# Minibinder design against an LprI-like domain

An arginine on a target helix stood out at this site, engaging the starting binder through a salt bridge, a hydrogen bond and packing all at once. The target was a lysozyme inhibitor LprI-like N-terminal domain-containing protein from Pseudomonadota, and the design was a 79-residue minibinder. All structures and binding effects here were inferred by computation, not observed.

Target sequence: MKPLYLLLAIPALLLSTGSQAQMFNQEYEKCNQNTTVSIVDCVNKQAKKWDTRLNKSYKALMERSDAAQQAPLKSAQRQWIQYRDANCQFYALGDGSISQINAAECLRAMTQERTCEIEAANRYEGGPQAGCK

Starting binder: MSEELAEELMEEVEELIERLKELKESGVDIYSKEYSALYFTLVTMSYPGGHPFRLDLTDEQVEKINERIEEGLEEIKKI

Predicted starting complex, target first:
Amino acid sequence: MKPLYLLLAIPALLLSTGSQAQMFNQEYEKCNQNTTVSIVDCVNKQAKKWDTRLNKSYKALMERSDAAQQAPLKSAQRQWIQYRDANCQFYALGDGSISQINAAECLRAMTQERTCEIEAANRYEGGPQAGCK
Amino acid sequence: MSEELAEELMEEVEELIERLKELKESGVDIYSKEYSALYFTLVTMSYPGGHPFRLDLTDEQVEKINERIEEGLEEIKKI
Repeated sequence: MKPLYLLLAIPALLLSTGSQAQMFNQEYEKCNQNTTVSIVDCVNKQAKKWDTRLNKSYKALMERSDAAQQAPLKSAQRQWIQYRDANCQFYALGDGSISQINAAECLRAMTQERTCEIEAANRYEGGPQAGCK
Repeated sequence: MSEELAEELMEEVEELIERLKELKESGVDIYSKEYSALYFTLVTMSYPGGHPFRLDLTDEQVEKINERIEEGLEEIKKI
């Protein structure tokens, strides 16, 4: 039974990999178009959808939180926006036209990840999230 | 209280739009680091989480700022 136990564990590990919030995931691949401008526009539209969702879930979490939780939540969100902007500006300051793609995809991926985290908090699940759809 | 913050953020938006227009009209490469940094800053103010102080604005103030940014991006694209 021990050898069979090890084999059963391996399939479970293979099924648990991957985060939907990764840069250049399947959502990005829907934006695989002919020009840098069109790729950036498409990726920015995806980021806008996540931003809308994030703002909705942030407001919901604020509304159900008391003052003791509201202050650190607002502080965390403000610091996260600053962190995201700095992190993604690093990509924007890269060389060549690929830098604008990388920056846009950084915004999309990071905004997705934060959205999933806030939505999990609204479900009383806290902690880092692998992703959401 | 939030009216003053919204006016300050709108002024920042107008300055970014004007600066990007000036760069593009002068022939600066839209993929240069200077252009890309300002373009990134303007885009981040519009949708992906917004500017950090947008958390202090009303929905109506945010929508007004977003509408101006969208309009500005279209104006820049036409240059």

Each variant was compared with the parent sequence, meaning the best design up to that point. Residues belong to the binder unless marked as the target's.

1. F40W and Y47V changed a helix 2 ring lying against target D85, C88, Q89, A92, A103 and L107, and a loop ring against target K48 and D51. Predicted binding was about flat, and neither was kept. W40 shifted toward target V40 and N44 and hydrogen-bonded to target Q100, while V47 retained only target D51. Gains and losses may have cancelled.

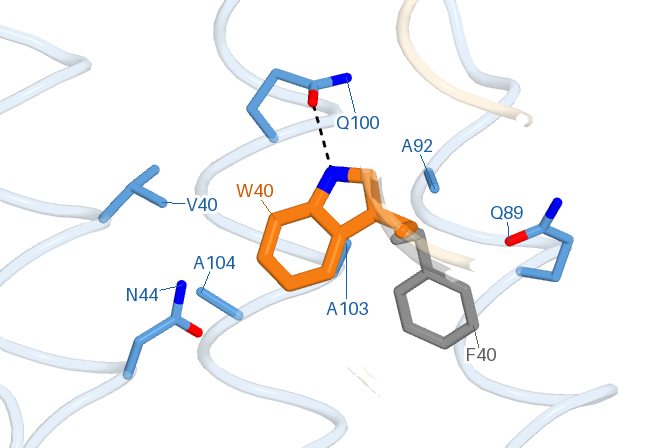
F40W, with the old side chain gray, the new one orange, and target residues including V40, N44 and Q100 blue. Each close-up shows one of several predicted models, with close polar atoms joined by dashes; the description keeps to bonds found in a majority of the models.

2. Y47F removed the hydroxyl from the ring beside target K48 and D51, and N66Q lengthened a helix 3 residue with no stable contact. The modelled interaction benefited, and this became the parent sequence. F47 added target A47 and L107, whereas Q66 only grazed target K48. A less polar ring plausibly suited those nonpolar neighbours, though neither mutation was tested alone.

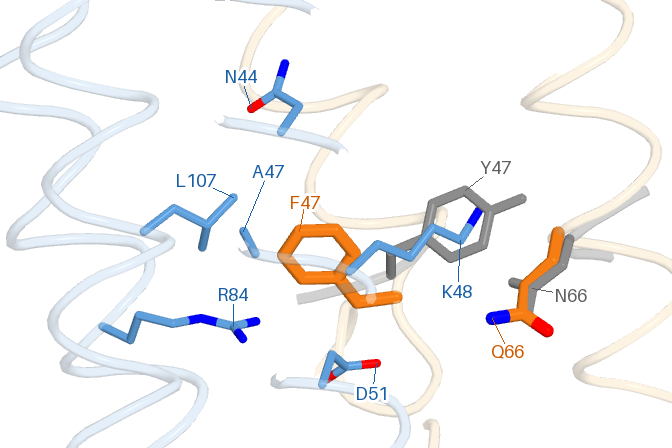
Y47F and N66Q, with target A47, K48, D51 and L107.

3. A37Y enlarged a helix 2 residue touching target L93, and G49K replaced a loop glycine with a backbone hydrogen bond to target R84. The pair was predicted to be unfavorable for binding. Y37 hydrogen-bonded to target Q89, but K49 made only glancing contacts, suggesting that the loop accommodated lysine poorly.

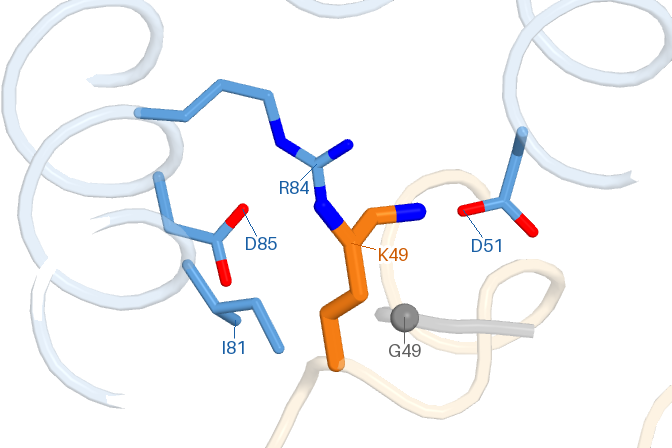
G49K, with target D51, I81, R84 and D85.

4. H51E and R54Y replaced a loop histidine that brushed target I81 and a loop arginine near the like charge of target K59. The computed verdict was improved binding, and both were carried forward. E51 lay against target K74 and Q77, hydrogen-bonded to target Y58 and formed a salt bridge with target R78. Y54 packed against target R78, I81 and Q82. A more negative loop probably suited this basic patch.

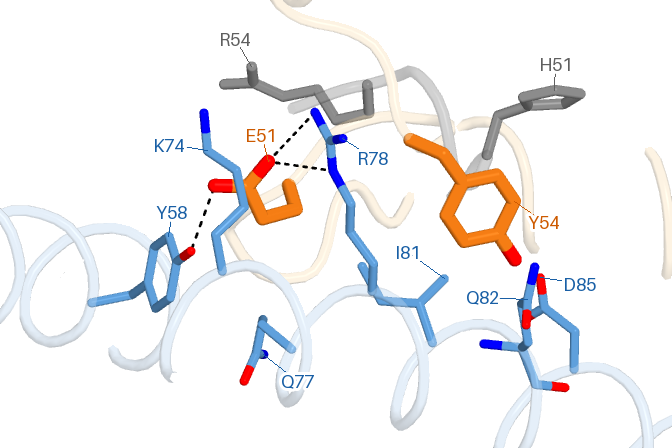
H51E and R54Y, with target Y58, K74, R78, I81 and Q82.

5. G49K and D56Y replaced the glycine, now backbone-bonded to target D51 and Q77, and a loop aspartate salt-bridged to target K74 and R78. Predicted binding was sharply down against the parent sequence. K49 paired with target D85, but Y56 found no lasting partner, and hydrogen bonds to target Q89 disappeared. The new charge pair apparently could not cover those losses.

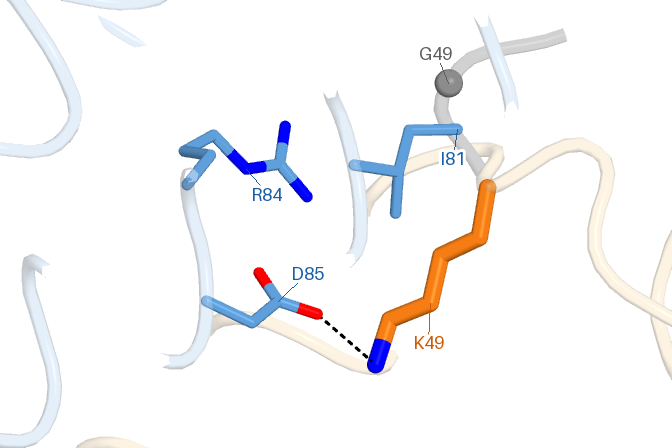
G49K, with target I81, R84 and D85.

6. D56F alone replaced the aspartate bridging target K74 and R78. The interaction was predicted to suffer. F56 made no sustained contact, and Y54 lost its packing against target R78. The two basic side chains seemed to need a negative partner, which an aromatic ring could not supply.

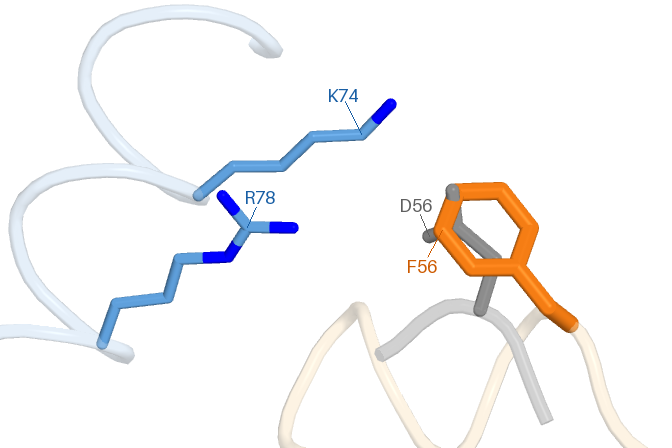
D56F, with target K74 and R78.

7. T44A trimmed a helix 2 threonine that lightly touched target R84, D85 and L107. It was computed to be favorable for binding and joined the parent sequence. A44 made a backbone hydrogen bond to target R84, while F40 gained packing and Y54 a hydrogen bond with target D85. Removing the branched side chain probably let the helix settle closer.

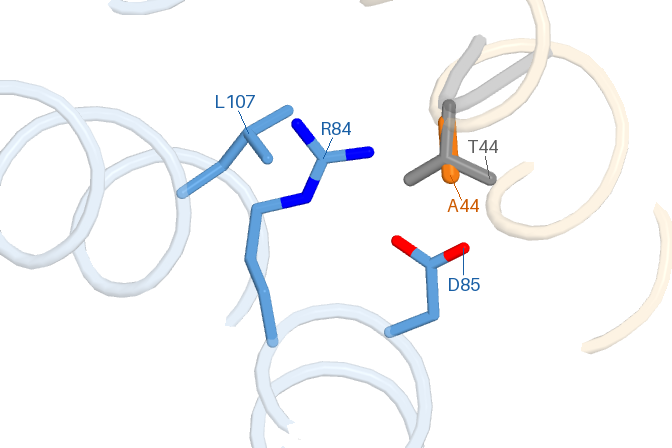
T44A, with target R84, D85 and L107.

8. Y54T removed the ring contacting target R78, I81, Q82 and D85, while D56Y removed the charge paired with target K74 and R78. The predicted verdict was greatly reduced binding. T54 lost steady contact, Y56 merely skimmed target R78, and E51 stopped packing against that arginine. Weakening several holds on one residue may explain the size of the drop.

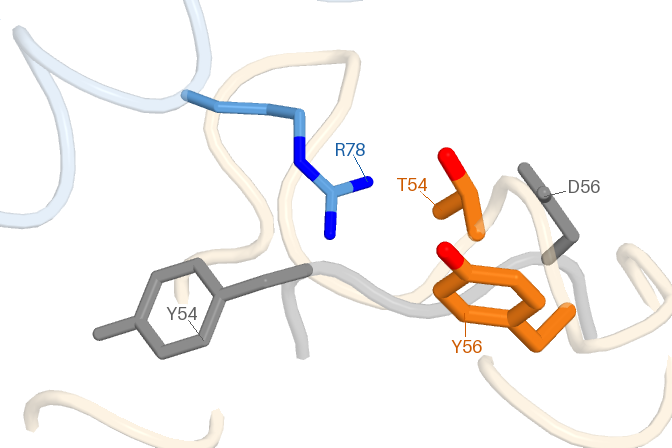
Y54T and D56Y, with target R78.

9. K33E reversed a helix 2 charge paired with target D95, and E51T replaced the glutamate contacting target Y58, K74, Q77 and R78. Modelled binding fell far below that of the parent sequence. E33 still touched target L93 but had no salt bridge, and T51 only brushed target I81. Losing charge pairs in separate regions was the likely cause.

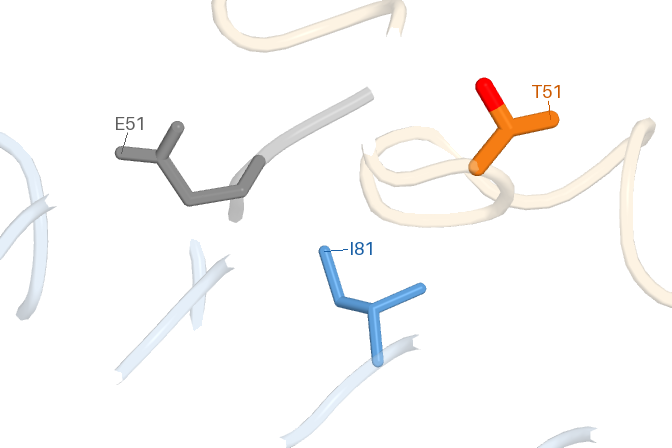
E51T, with target I81.

10. F40Y added a hydroxyl to the ring against target D85, C88, Q89, A92 and A103, and A44T restored threonine where alanine was backbone-bonded to target R84. The computed interaction suffered. Y40 kept only target A92 and A103, and T44 lost the hydrogen bond. Given variant 7, the reversion could have accounted for the decline, leaving the cost of tyrosine uncertain.

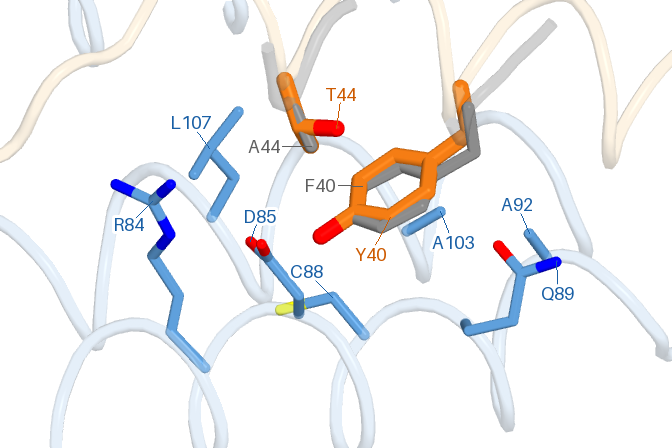
F40Y and A44T, with target R84, D85, A92 and A103.

11. S46A replaced a helix 2 serine hydrogen-bonded to target K48, and E51A truncated the glutamate held by target Y58 and R78. Together they were predicted to be unfavorable. A46 had no stable contact, A51 grazed target N55, and Y54 let go of target Q82 and D85. The missing polar groups probably mattered, in unknown shares.

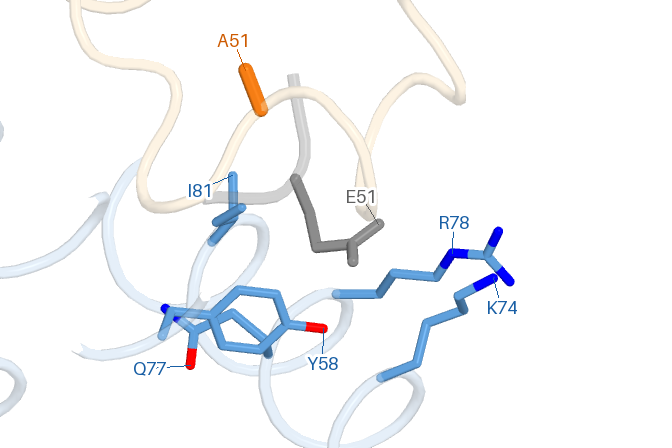
E51A, with target Y58, K74, Q77 and R78.

12. Y31F altered a loop ring resting on target T36, S97 and Q100, while E51A again removed the partner of target Y58 and R78. The modelled verdict was reduced binding. F31 kept the same neighbours, but A51 scarcely reached target I81, and both G49 and Y54 lost backbone hydrogen bonds. That pointed toward position 51 without isolating it.

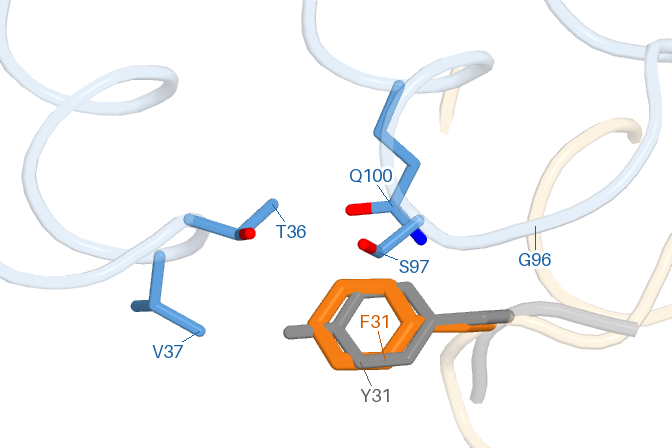
Y31F, with target T36, S97 and Q100.

13. G49A added a methyl to the glycine backbone-bonded to target D51, N55 and Q77, and E51D shortened the acid reaching target Y58 and R78. Predicted binding was roughly level, so the parent sequence stayed. A49 kept the bond to target D51 and packed against target N55, while the new aspartate only brushed target I81. The contacts did not readily explain this tolerance, although retained charge or new packing by S36, V43 and P48 may have compensated.

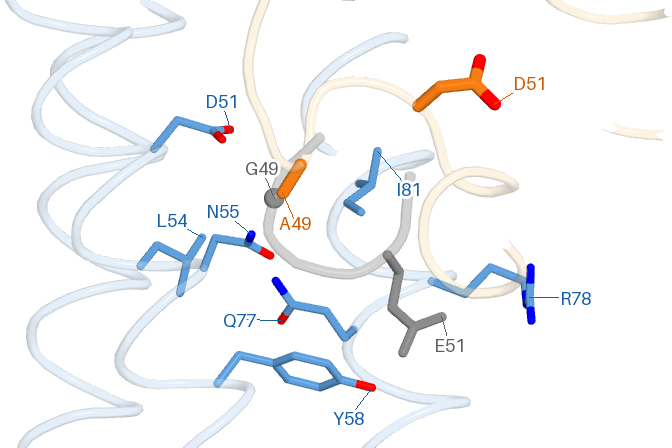
G49A and E51D, with target D51, N55, Y58, R78 and I81.

14. P48L replaced a loop proline resting against target D51. The interaction was expected to suffer. L48 gained a backbone hydrogen bond to that aspartate and touched target N55, but A37, F47 and Y54 lost backbone bonds to target Q89, R84 and R78, respectively. Proline's rigidity may have kept the surrounding chain aligned.

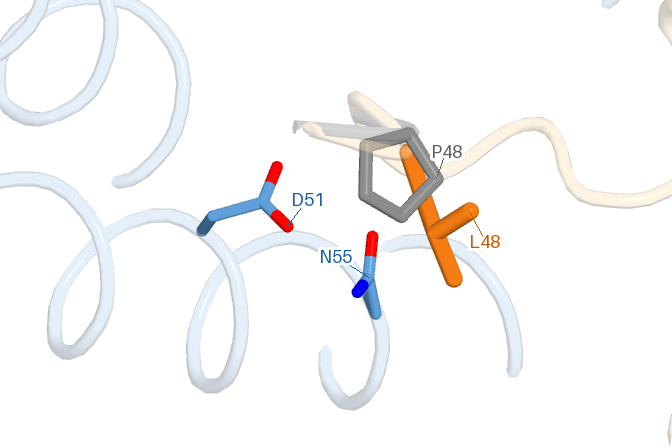
P48L, with target D51 and N55.

15. F47H changed the ring against target A47, K48, D51 and L107, and D56W replaced the acid paired with target K74 and R78. The combination was modelled as unfavorable for binding. H47 preserved the phenylalanine's contacts, whereas W56 had no steady partner. As in variant 6, the lost salt bridges were the likelier cause.

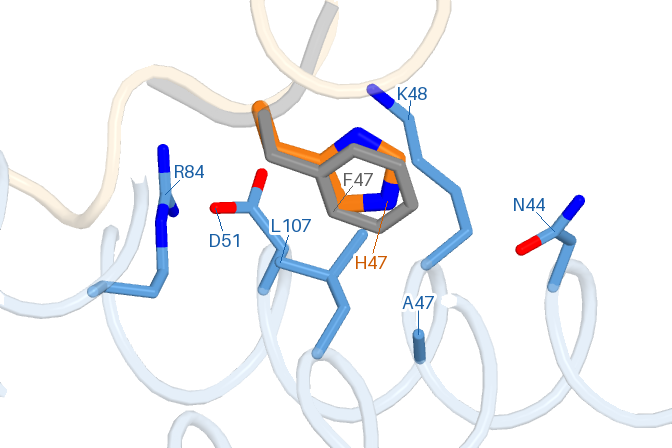
F47H, with target A47, K48, D51 and L107.

16. P48L and E51M replaced the proline on target D51 and the glutamate bound to target Y58 and R78. The computed verdict was weaker binding. The binder shifted on the target, with L48 contacting target D51 and N55 and M51 hardly touching target I81. The loop's backbone hydrogen bonds rearranged, plausibly because it had lost both rigidity and charge.

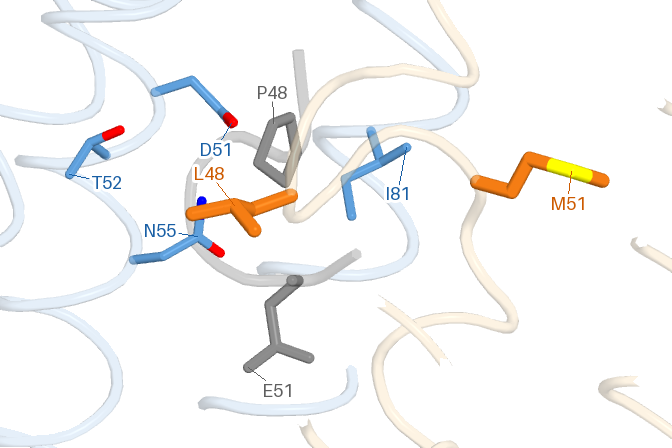
P48L and E51M, with target D51, T52, N55 and I81.

17. E51R reversed the charge facing target Y58 and R78, and D56E lengthened the acid bridging target K74 and R78. Predicted binding was steeply down against the parent sequence. R51 only grazed target N55, and E56 made no lasting contact despite its charge. Repulsion of the arginine by the basic patch may have displaced the loop, though the longer acid could also have fitted poorly.

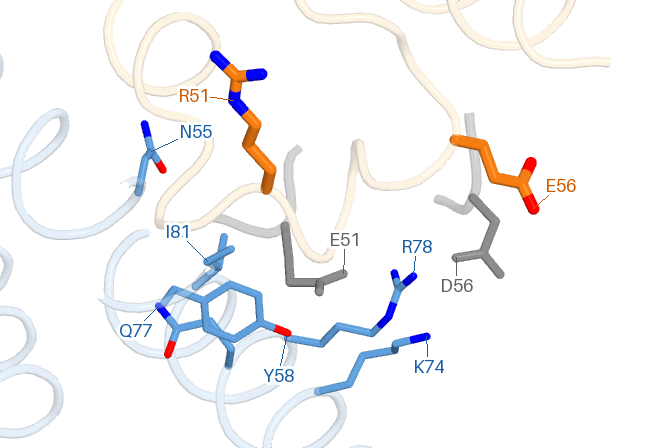
E51R and D56E, with target N55, Y58, K74 and R78.

The best design was variant 7, carrying T44A, Y47F, H51E, R54Y and N66Q. Its predicted binding was far better than the starting binder's, and its interface was modelled with confidence.

Final binder: MSEELAEELMEEVEELIERLKELKESGVDIYSKEYSALYFTLVAMSFPGGEPFYLDLTDEQVEKIQERIEEGLEEIKKI

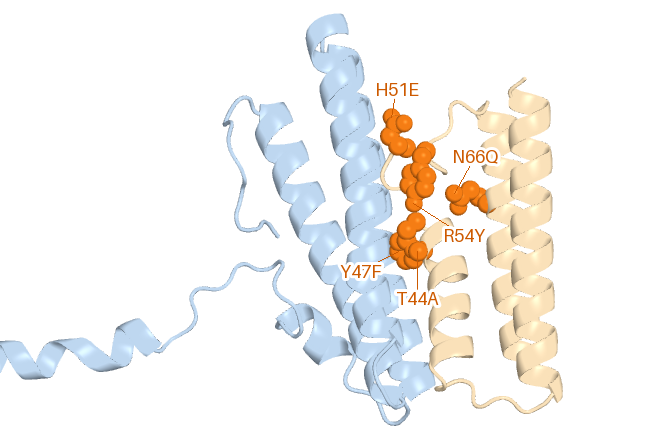
The final complex, with the target pale blue, the binder pale orange and the mutated side chains as orange spheres.

Overall, the predictions favored an acidic loop facing target K74 and R78. Aspartate at 56 and glutamate at 51 supplied the salt bridges, while tyrosine at 54 covered target R78, I81 and Q82. Aspartate at 51 was tolerated alongside G49A. Elsewhere, the favored design placed F40 against target C88, A92 and A103, a small alanine at 44 near target R84, and F47 beside target A47 and L107. It also retained a ring at 31, a positive K33 for target D95 and the S46 hydroxyl for target K48, although none of these three was tested alone.

The predictions argued most directly against an aromatic ring at 56, leucine in place of P48, and threonine at 44. Evidence from paired mutations also discouraged lysine at 49, loss of the ring at 54, and neutral or positive side chains at 51.